A methionine on a helix, one turn from a tryptophan, sits in the middle of this binding site, with arginines and lysines around the edges. The target is a DUF433 domain-containing protein from Chloroflexota.

Target sequence: MELILEKHIERTPEVRSGKPRIAGRRITVSDIIIWHFRMGLSLEEIAVKYDLSLSAVYAAVSYYFDHKDEIDAEIDAGQLFYEEQKQRSPSLLKEARIFVNGY

The binder is an antibody Fv, which starts as: VH: QVQLVESGGGLVQPGGSLRLSCAASGLTISSYFMNWVRQAPGKGLEWVSVIWPDGKTDYADSVKGRFTISRHNSKNTLYLEMNSLRPEDTAVYYCARADKLLMLGLDVWGQGTTVTVSS VL: DIQLTQSPSSLSASVGDRVTITCQASQDVGFGLNWYQQKPGKAPKLLIYDIDNLQTGVPSRFSASGSGTDFTFTISSLQPEDIATYYCQHTFQGYIIFWTFGGGTKVEIK

Folding the sequences together gives this model.
């Protein structure tokens, strides 16, 4: 029996660090999850905004629930990387802040 | 017509406190990500804080623990409570609306209120 | 944390000139990169949201493009009323949300 939904989601190491994404687009599954569940955009609003089929948008949501631990870890890692960068490299960030806005 | 009007700025000594207000008209502030952004004299824009539609708050590291963002929904007013003020907090403070349909671009700004922290 | 480096910090050009401002992000920016105009003594104004979308009422001489880490803002034919400081800005969209501004580019008429 052949799987028939995988054509909407792909990953390529060079695009968005290999994150699962809408086929042919730079929009990742995690982008759609944040936009919908955190920012409150409807799936239809996302589809219209980025000229996506509803099938592609729903496939991203379906992929999320089938791969929830992976995608949640991607979102957490992005936030954790930000927090670690602020702690480990404060001199570079402070110098950029001081140079740009003095705080 | 959508409008944000800040007030409550002034001159304060280091270590002092001040509360800024932002009165909104033509929009319901609890429907948006409402922000404070500041600009020191002759300097660039610096984000300060946000309150989410659901009431969650986030802060820039430079103000965390000293500033508190809040709102009063029935008054349609946003607040910034500033404590332990420092000279580097001297700036024009803007309140600004972010819209999810604009990918959280800041599409409505007040004209700002000036805070001066000086001995 | 995404840092935004704008170039140049200032420029002077003649009316009618094509003006280009760049914004370089410290890491790949998928979405939520915006451009603002701030005229002297005024609040900032959103011109372009989410990389290349022109805000309603903004003249068509303004445009932007880019992907990844490199973004460009263009005024196709500089007008006297375009004297302002221009900022790029990114909104980080995760479990926390925060706004980061570039250093600004001051545009003057020669």
């Amino acid at each position: 029996m052949e799987l028939i939904l995988e054509k909407h989601i792909e990953r390529t190491p060079e695009v968005r660090s290999g994150k699962p994404r809408i086929a042919g687009r730079r929009i990742t599954v995690s982008d759609i999850i944040i936009w919908h569940f955190r920012m409150g955009l409807s799936l239809e609003e996302i589809a219209v905004k980025y000229d996506l089929s509803l099938s592609a948008v729903y496939a991203a949501v379906s992929y999320y629930f089938d791969h929830k631990d992976e995608i949640d870890a991607e979102i957490d890692a992005g936030q954790l990387f930000y927090e670690e960068q602020k702690q480990r490299s404060p001199s570079l960030l402070k110098e950029a802040r001081i140079f740009v806005n003095g705080y | 017509q959508v409008q944000l009007v800040e007030s409550g700025g002034g001159l304060v000594q280091p270590g002092g406190s001040l509360r800024l207000s932002c009165a909104a008209s033509g929009l319901t502030i609890s429907s948006y990500f409402m922000n404070w952004v500041r600009q020191a004299p002759g300097k660039g824009l610096e984000w300060v804080s946000v309150i989410w539609p659901d009431g969650k708050t986030d802060y820039a590291d430079s103000v965390k623990g000293r500033f508190t963002i809040s709102r009063h929904n029935s008054k349609n007013t946003l607040y910034l409570e500033m404590n332990s003020l420092r000279p580097e907090d001297t700036a024009v403070y803007y309140c600004a609306r972010a819209d999810k349909l604009l990918m959280l671009g800041l599409d409505v700004w007040g004209q700002g209120t000036t805070v001066t922290v000086s001995s | 944390d995404i840092q935004l480096t704008q170039s140049p910090s200032s420029l002077s050009a003649s009316v009618g000139d094509r003006v280009t401002i760049t914004c370089q992000a410290s890491q790949d920016v998928g979405f939520g990169l915006n451009w603002y105009q701030q005229k002297p003594g005024k609040a900032p104004k959103l011109l372009i949201y989410d990389i290349d979308n022109l805000q309603t009422g903004v003249p068509s001489r303004f445009s932007a493009s880019g992907s990844g880490t490199d973004f460009t803002f263009t005024i196709s034919s500089l007008q006297p009323e375009d004297i302002a400081t221009y900022y790029c800005q990114h909104t980080f969209q995760g479990y926390i949300i925060f706004w980061t501004f570039g250093g600004g580019t001051k545009v003057e008429i020669k």

Numbering runs sequentially along each chain rather than by an antibody scheme, and the central pair is target M39 and W35. All structures and outcomes here come from computation, not from experiment.

Q: What happens with light G30T, in CDR-L1?

A: The design ranks lower than the start. The glycine only grazes target R16, and the threonine version cannot be placed reliably on the target. A branched side chain may fit poorly here.

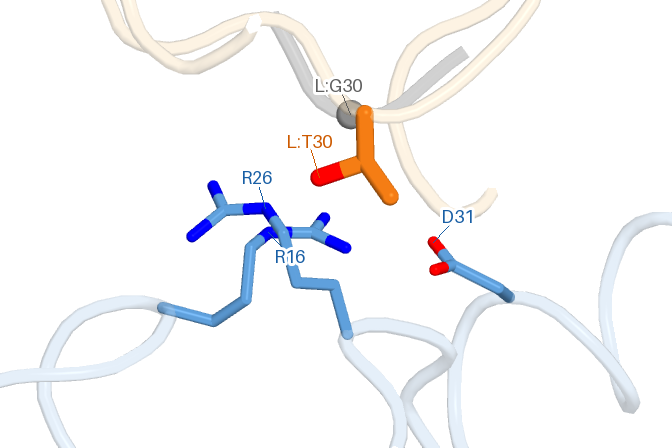
Light G30T overlaid on the earlier pose near target R16, R26 and D31, with the old side chain gray, the new one orange and the target's residues blue. Each close-up shows one of several predicted models, with close polar atoms joined by dashes; only those that persist from model to model count as bonds in the text.

Q: How about heavy K56W, in CDR-H2?

A: This ranks far lower than the start. The lysine lies near target R38, so the replacement removes a pairing of like charges, yet no dependable pose results. The indole may be too bulky.

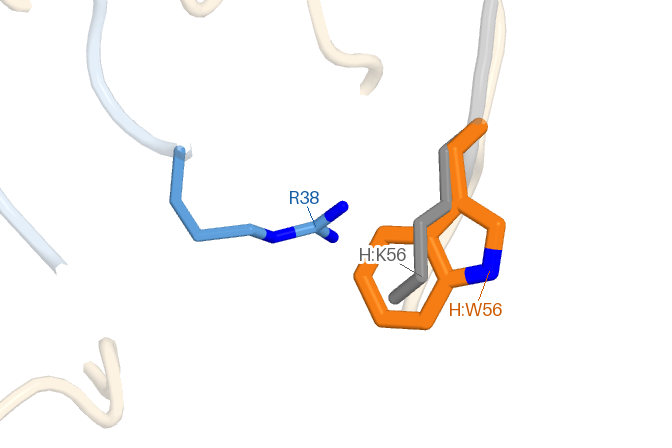
Heavy K56W overlaid on the earlier pose, beside target R38.

Q: What does light F31T do in CDR-L1?

A: It ranks lower. The phenylalanine rests against target I27, D31, W35 and Y50, a largely hydrophobic patch. The new pose is uncertain, but a small polar threonine probably cannot cover that surface.

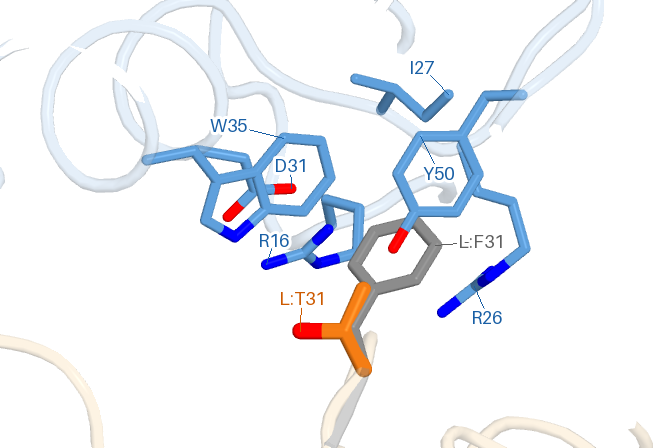
Light F31T overlaid on the earlier pose, with target I27, D31, W35 and Y50.

Q: Suppose light F31I comes together with heavy L104F, in CDR-H3?

A: The pair ranks far lower than the start. The leucine touches target M39, and the phenylalanine covers the patch just described. With two replacements and no trustworthy pose, neither can be blamed alone.

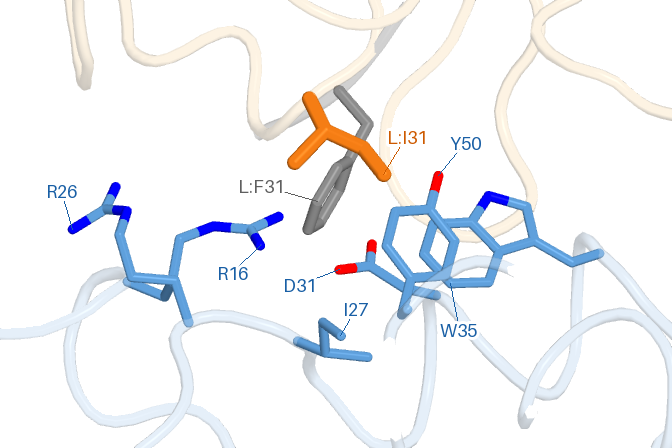
Light F31I overlaid on the earlier pose, with target I27, D31, W35 and Y50.

Q: Where does light G30A land?

A: Lower than the start. Just a methyl group is added near target R16, yet the placement becomes uncertain. The glycine's faint contact does not explain this.

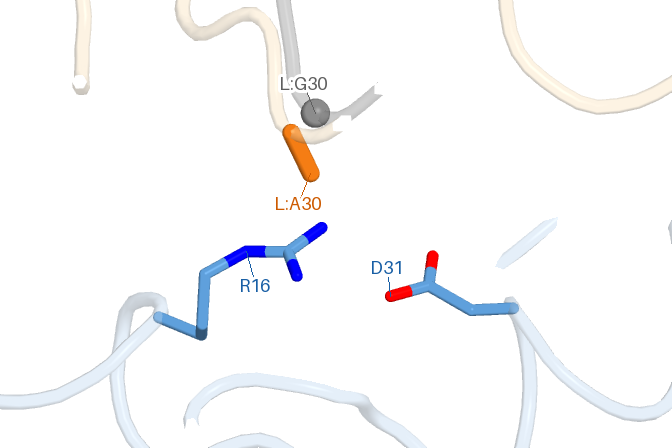
Light G30A near target R16 and D31.

Q: And light Y95I, in CDR-L3?

A: It ranks lower, leaving the start as the best design so far. The tyrosine lies against target R38, I75 and D76, while its backbone hydrogen-bonds to target R38 and Q79. Isoleucine yields no reliable pose, perhaps because the broad ring helps seat the loop.

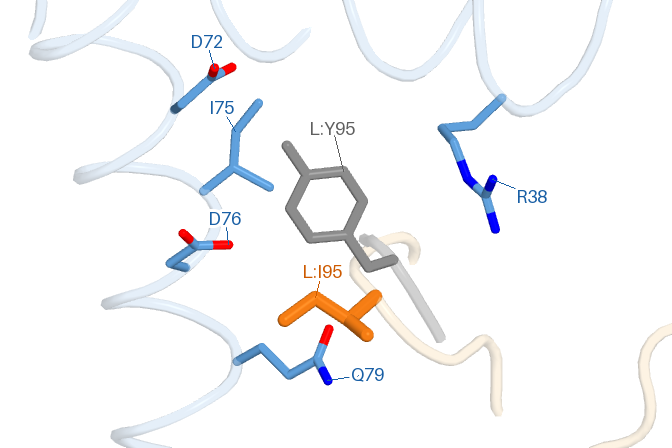
Light Y95I overlaid on the earlier pose, with target R38, I75, D76 and Q79.

Q: What follows from light F92Y, also in CDR-L3?

A: The design ranks higher and becomes the best design so far. The phenylalanine leaned on target Q79, whereas the tyrosine, in a shifted pose, hydrogen-bonds to target D31 and packs against it and W35. A hydroxyl on a ring plausibly suits a carboxylate beside an aromatic residue.

Elsewhere, heavy K100 reaches target M39 and heavy M103 reaches target Y50. The losses include the salt bridge from light D28 to target R26 and the hydrogen bond from light Q93 to target W35.

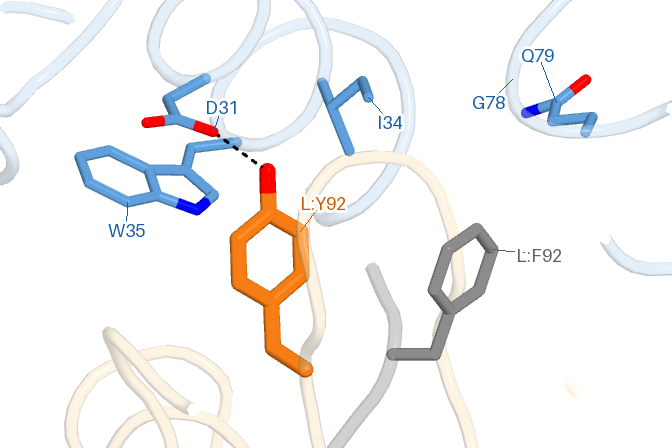
Light F92Y with target D31, I34, W35 and Q79.

Q: With light Y92 kept, what does heavy L102K do in CDR-H3?

A: It ranks higher and is carried forward. Leucine and lysine alike only brush target K49. The pose moves, so that light Y95 meets target K19 and light D1 loses a backbone hydrogen bond to target Y82. These contacts offer no clear reason for the gain.

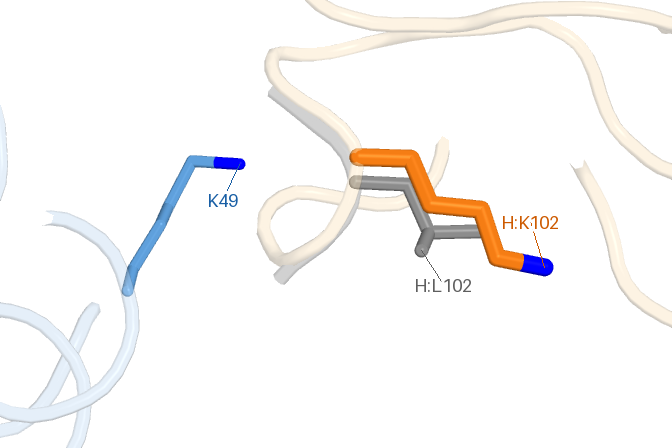
Heavy L102K beside target K49.

Q: What about heavy K100E, in the same loop?

A: It ranks far lower than the best design so far. The lysine lies along target M39, G40 and L41 and hydrogen-bonds to the G40 backbone. The glutamate version has no settled pose. Its carboxylate cannot donate that bond and may be repelled by target E45.

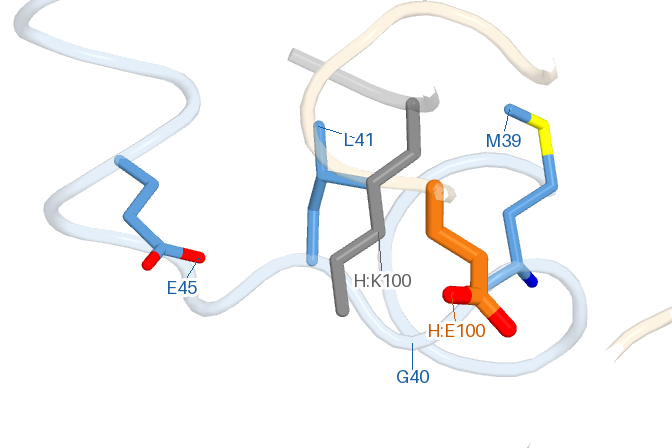
Heavy K100E with target M39, G40, L41 and E45.

Q: How does light G30D fare in CDR-L1?

A: This one ranks higher and is kept. The glycine has no lasting contact by now, while the aspartate forms salt bridges with target R16 and R26. Light F98 also picks up target Y82. Charge pairing probably supplies what threonine and alanine could not, although those were tried before the pose shifted.

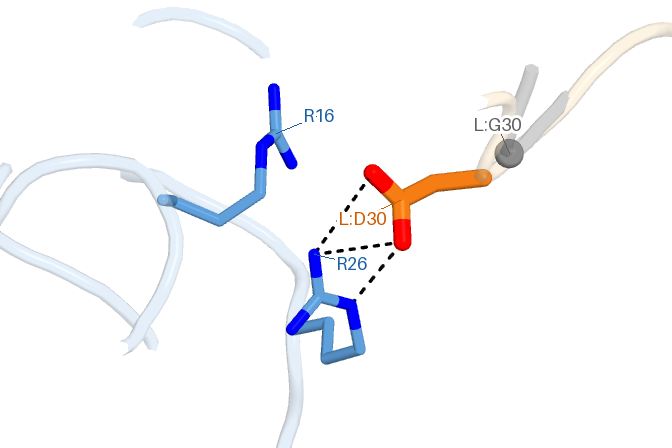
Light G30D with target R16 and R26.

Q: What if light G94R and light F98L are combined in CDR-L3?

A: The rank is about unchanged, and neither is kept. The glycine skims target R16, D31 and I34. The arginine packs against target F81 but brings its charge near target K19, and the leucine gives up the phenylalanine's contact with target Y82. Light Y95 trades partners as the pose moves, so gains and losses may cancel.

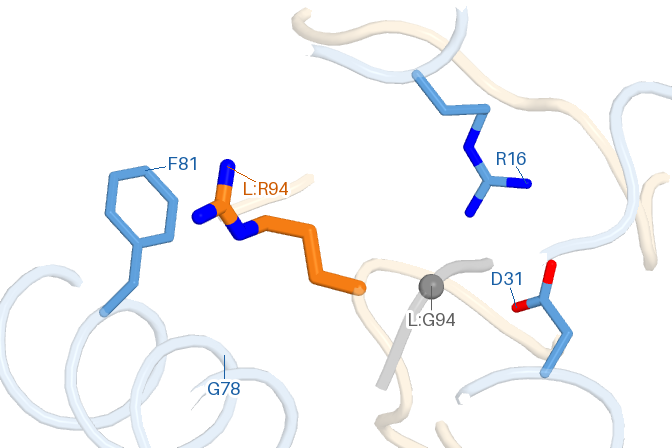
Light G94R with target R16, D31, G78 and F81.

Q: What is the effect of heavy W52G, in CDR-H2?

A: The design ranks far lower. The tryptophan makes only glancing contact with target R38 at this stage, and glycine makes no steady contact. The pose shifts: light I97 meets target F99, but heavy F33 leaves target M39 and light Y95 loses its backbone hydrogen bond to target Q79. The large ring may brace the neighbouring loops.

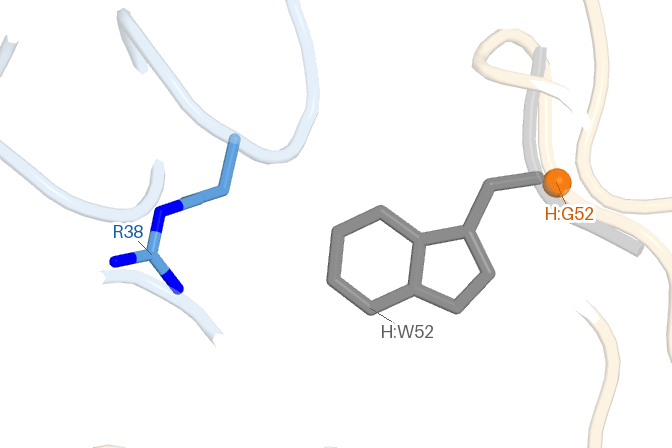
Heavy W52G beside target R38.

Q: How do light G94N and light I96T do together in CDR-L3?

A: They rank higher, and both join the best design so far. Unlike the loosely engaged glycine, the asparagine packs against target G78 and makes a backbone-to-backbone hydrogen bond with target Q79. The threonine retains the isoleucine's contact with target Y82 but not with Q79.

As the pose shifts, light Y95 exchanges a hydrogen bond to target K19 for one to T28 and settles against target D31 and I34. It did this in the G94R design too, so that move alone is unlikely to explain the gain. Neither replacement can take sole credit.

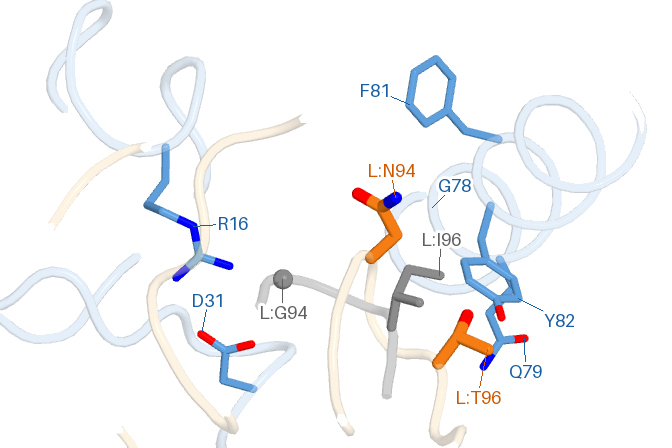
Light G94N and I96T with target G78, Q79, F81 and Y82.

Q: Where does light Y92V leave the design?

A: Far lower in rank. The tyrosine hydrogen-bonds to target D31 and lies across D31, I34, W35 and M39, of which valine retains only M39. The pose changes, and light N94 lets go of target G78 and Q79 while bonding to R16. Valine seems too short to span this surface, and it lacks the hydroxyl.

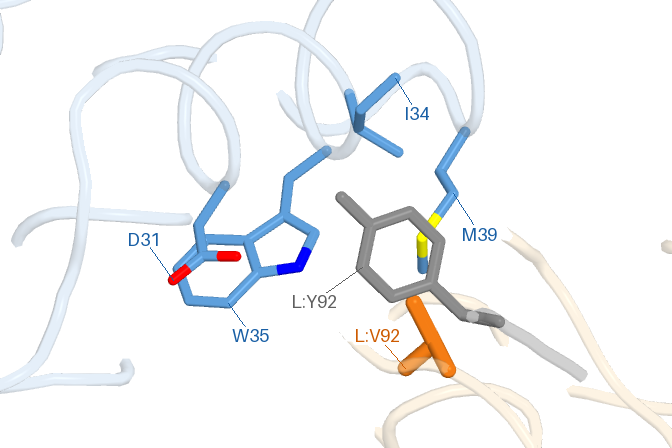
Light Y92V with target D31, I34, W35 and M39.

Q: And light Y49G, in the framework?

A: It ranks about level and is not kept. The tyrosine just brushes target K49, and glycine has no steady partner. Light D30 loses its packing against target R16, apparently at little cost.

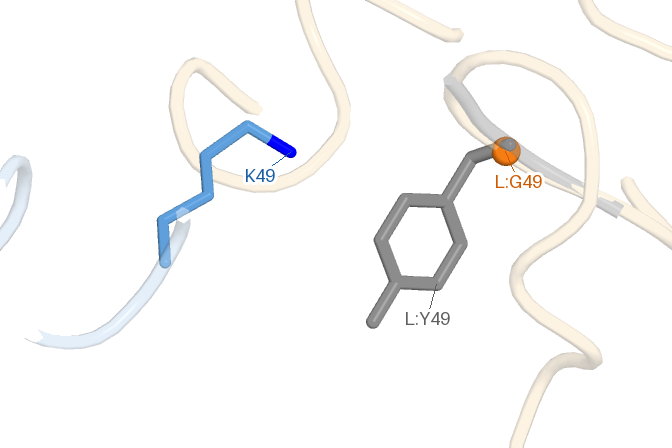
Light Y49G beside target K49.

The best design overall carries heavy L102K and light G30D, F92Y, G94N and I96T. It ranks far higher than the start, and its interface is predicted with confidence.

Final sequence: VH: QVQLVESGGGLVQPGGSLRLSCAASGLTISSYFMNWVRQAPGKGLEWVSVIWPDGKTDYADSVKGRFTISRHNSKNTLYLEMNSLRPEDTAVYYCARADKLKMLGLDVWGQGTTVTVSS VL: DIQLTQSPSSLSASVGDRVTITCQASQDVDFGLNWYQQKPGKAPKLLIYDIDNLQTGVPSRFSASGSGTDFTFTISSLQPEDIATYYCQHTYQNYTIFWTFGGGTKVEIK

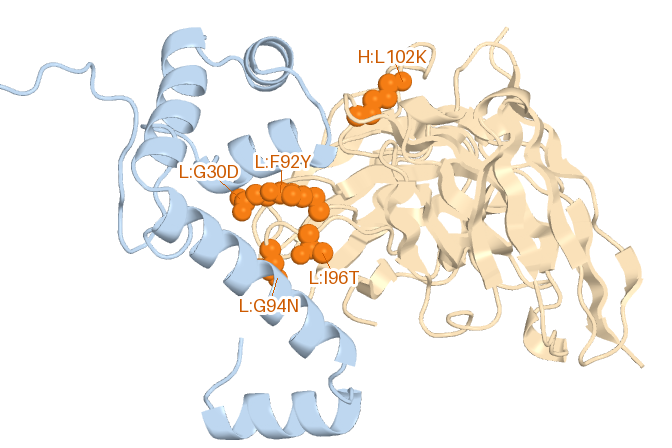
The whole final complex, with the target pale blue, the binder pale orange and the side chains that differ from the start as orange spheres.

So what does this target want? The predictions favor hydrophobic cover for target M39 and W35, supplied by heavy F33, M103 and L104 and light F31, Y92 and I97. At light 92 they prefer tyrosine, which also hydrogen-bonds to target D31. Around this core they favor aspartate at light 30 facing target R16 and R26, and lysine at heavy 100 against the target G40 backbone. Along the helix bearing target Q79, they favor tyrosine at light 95, flanked by the polar pair N94 and T96.

They disfavor shrinking the aromatics at light 31, 92 and 95 or heavy 52, even though the last makes little direct contact. They also argue against reversing the charge at heavy 100, placing tryptophan at heavy 56, and using alanine or threonine at light 30.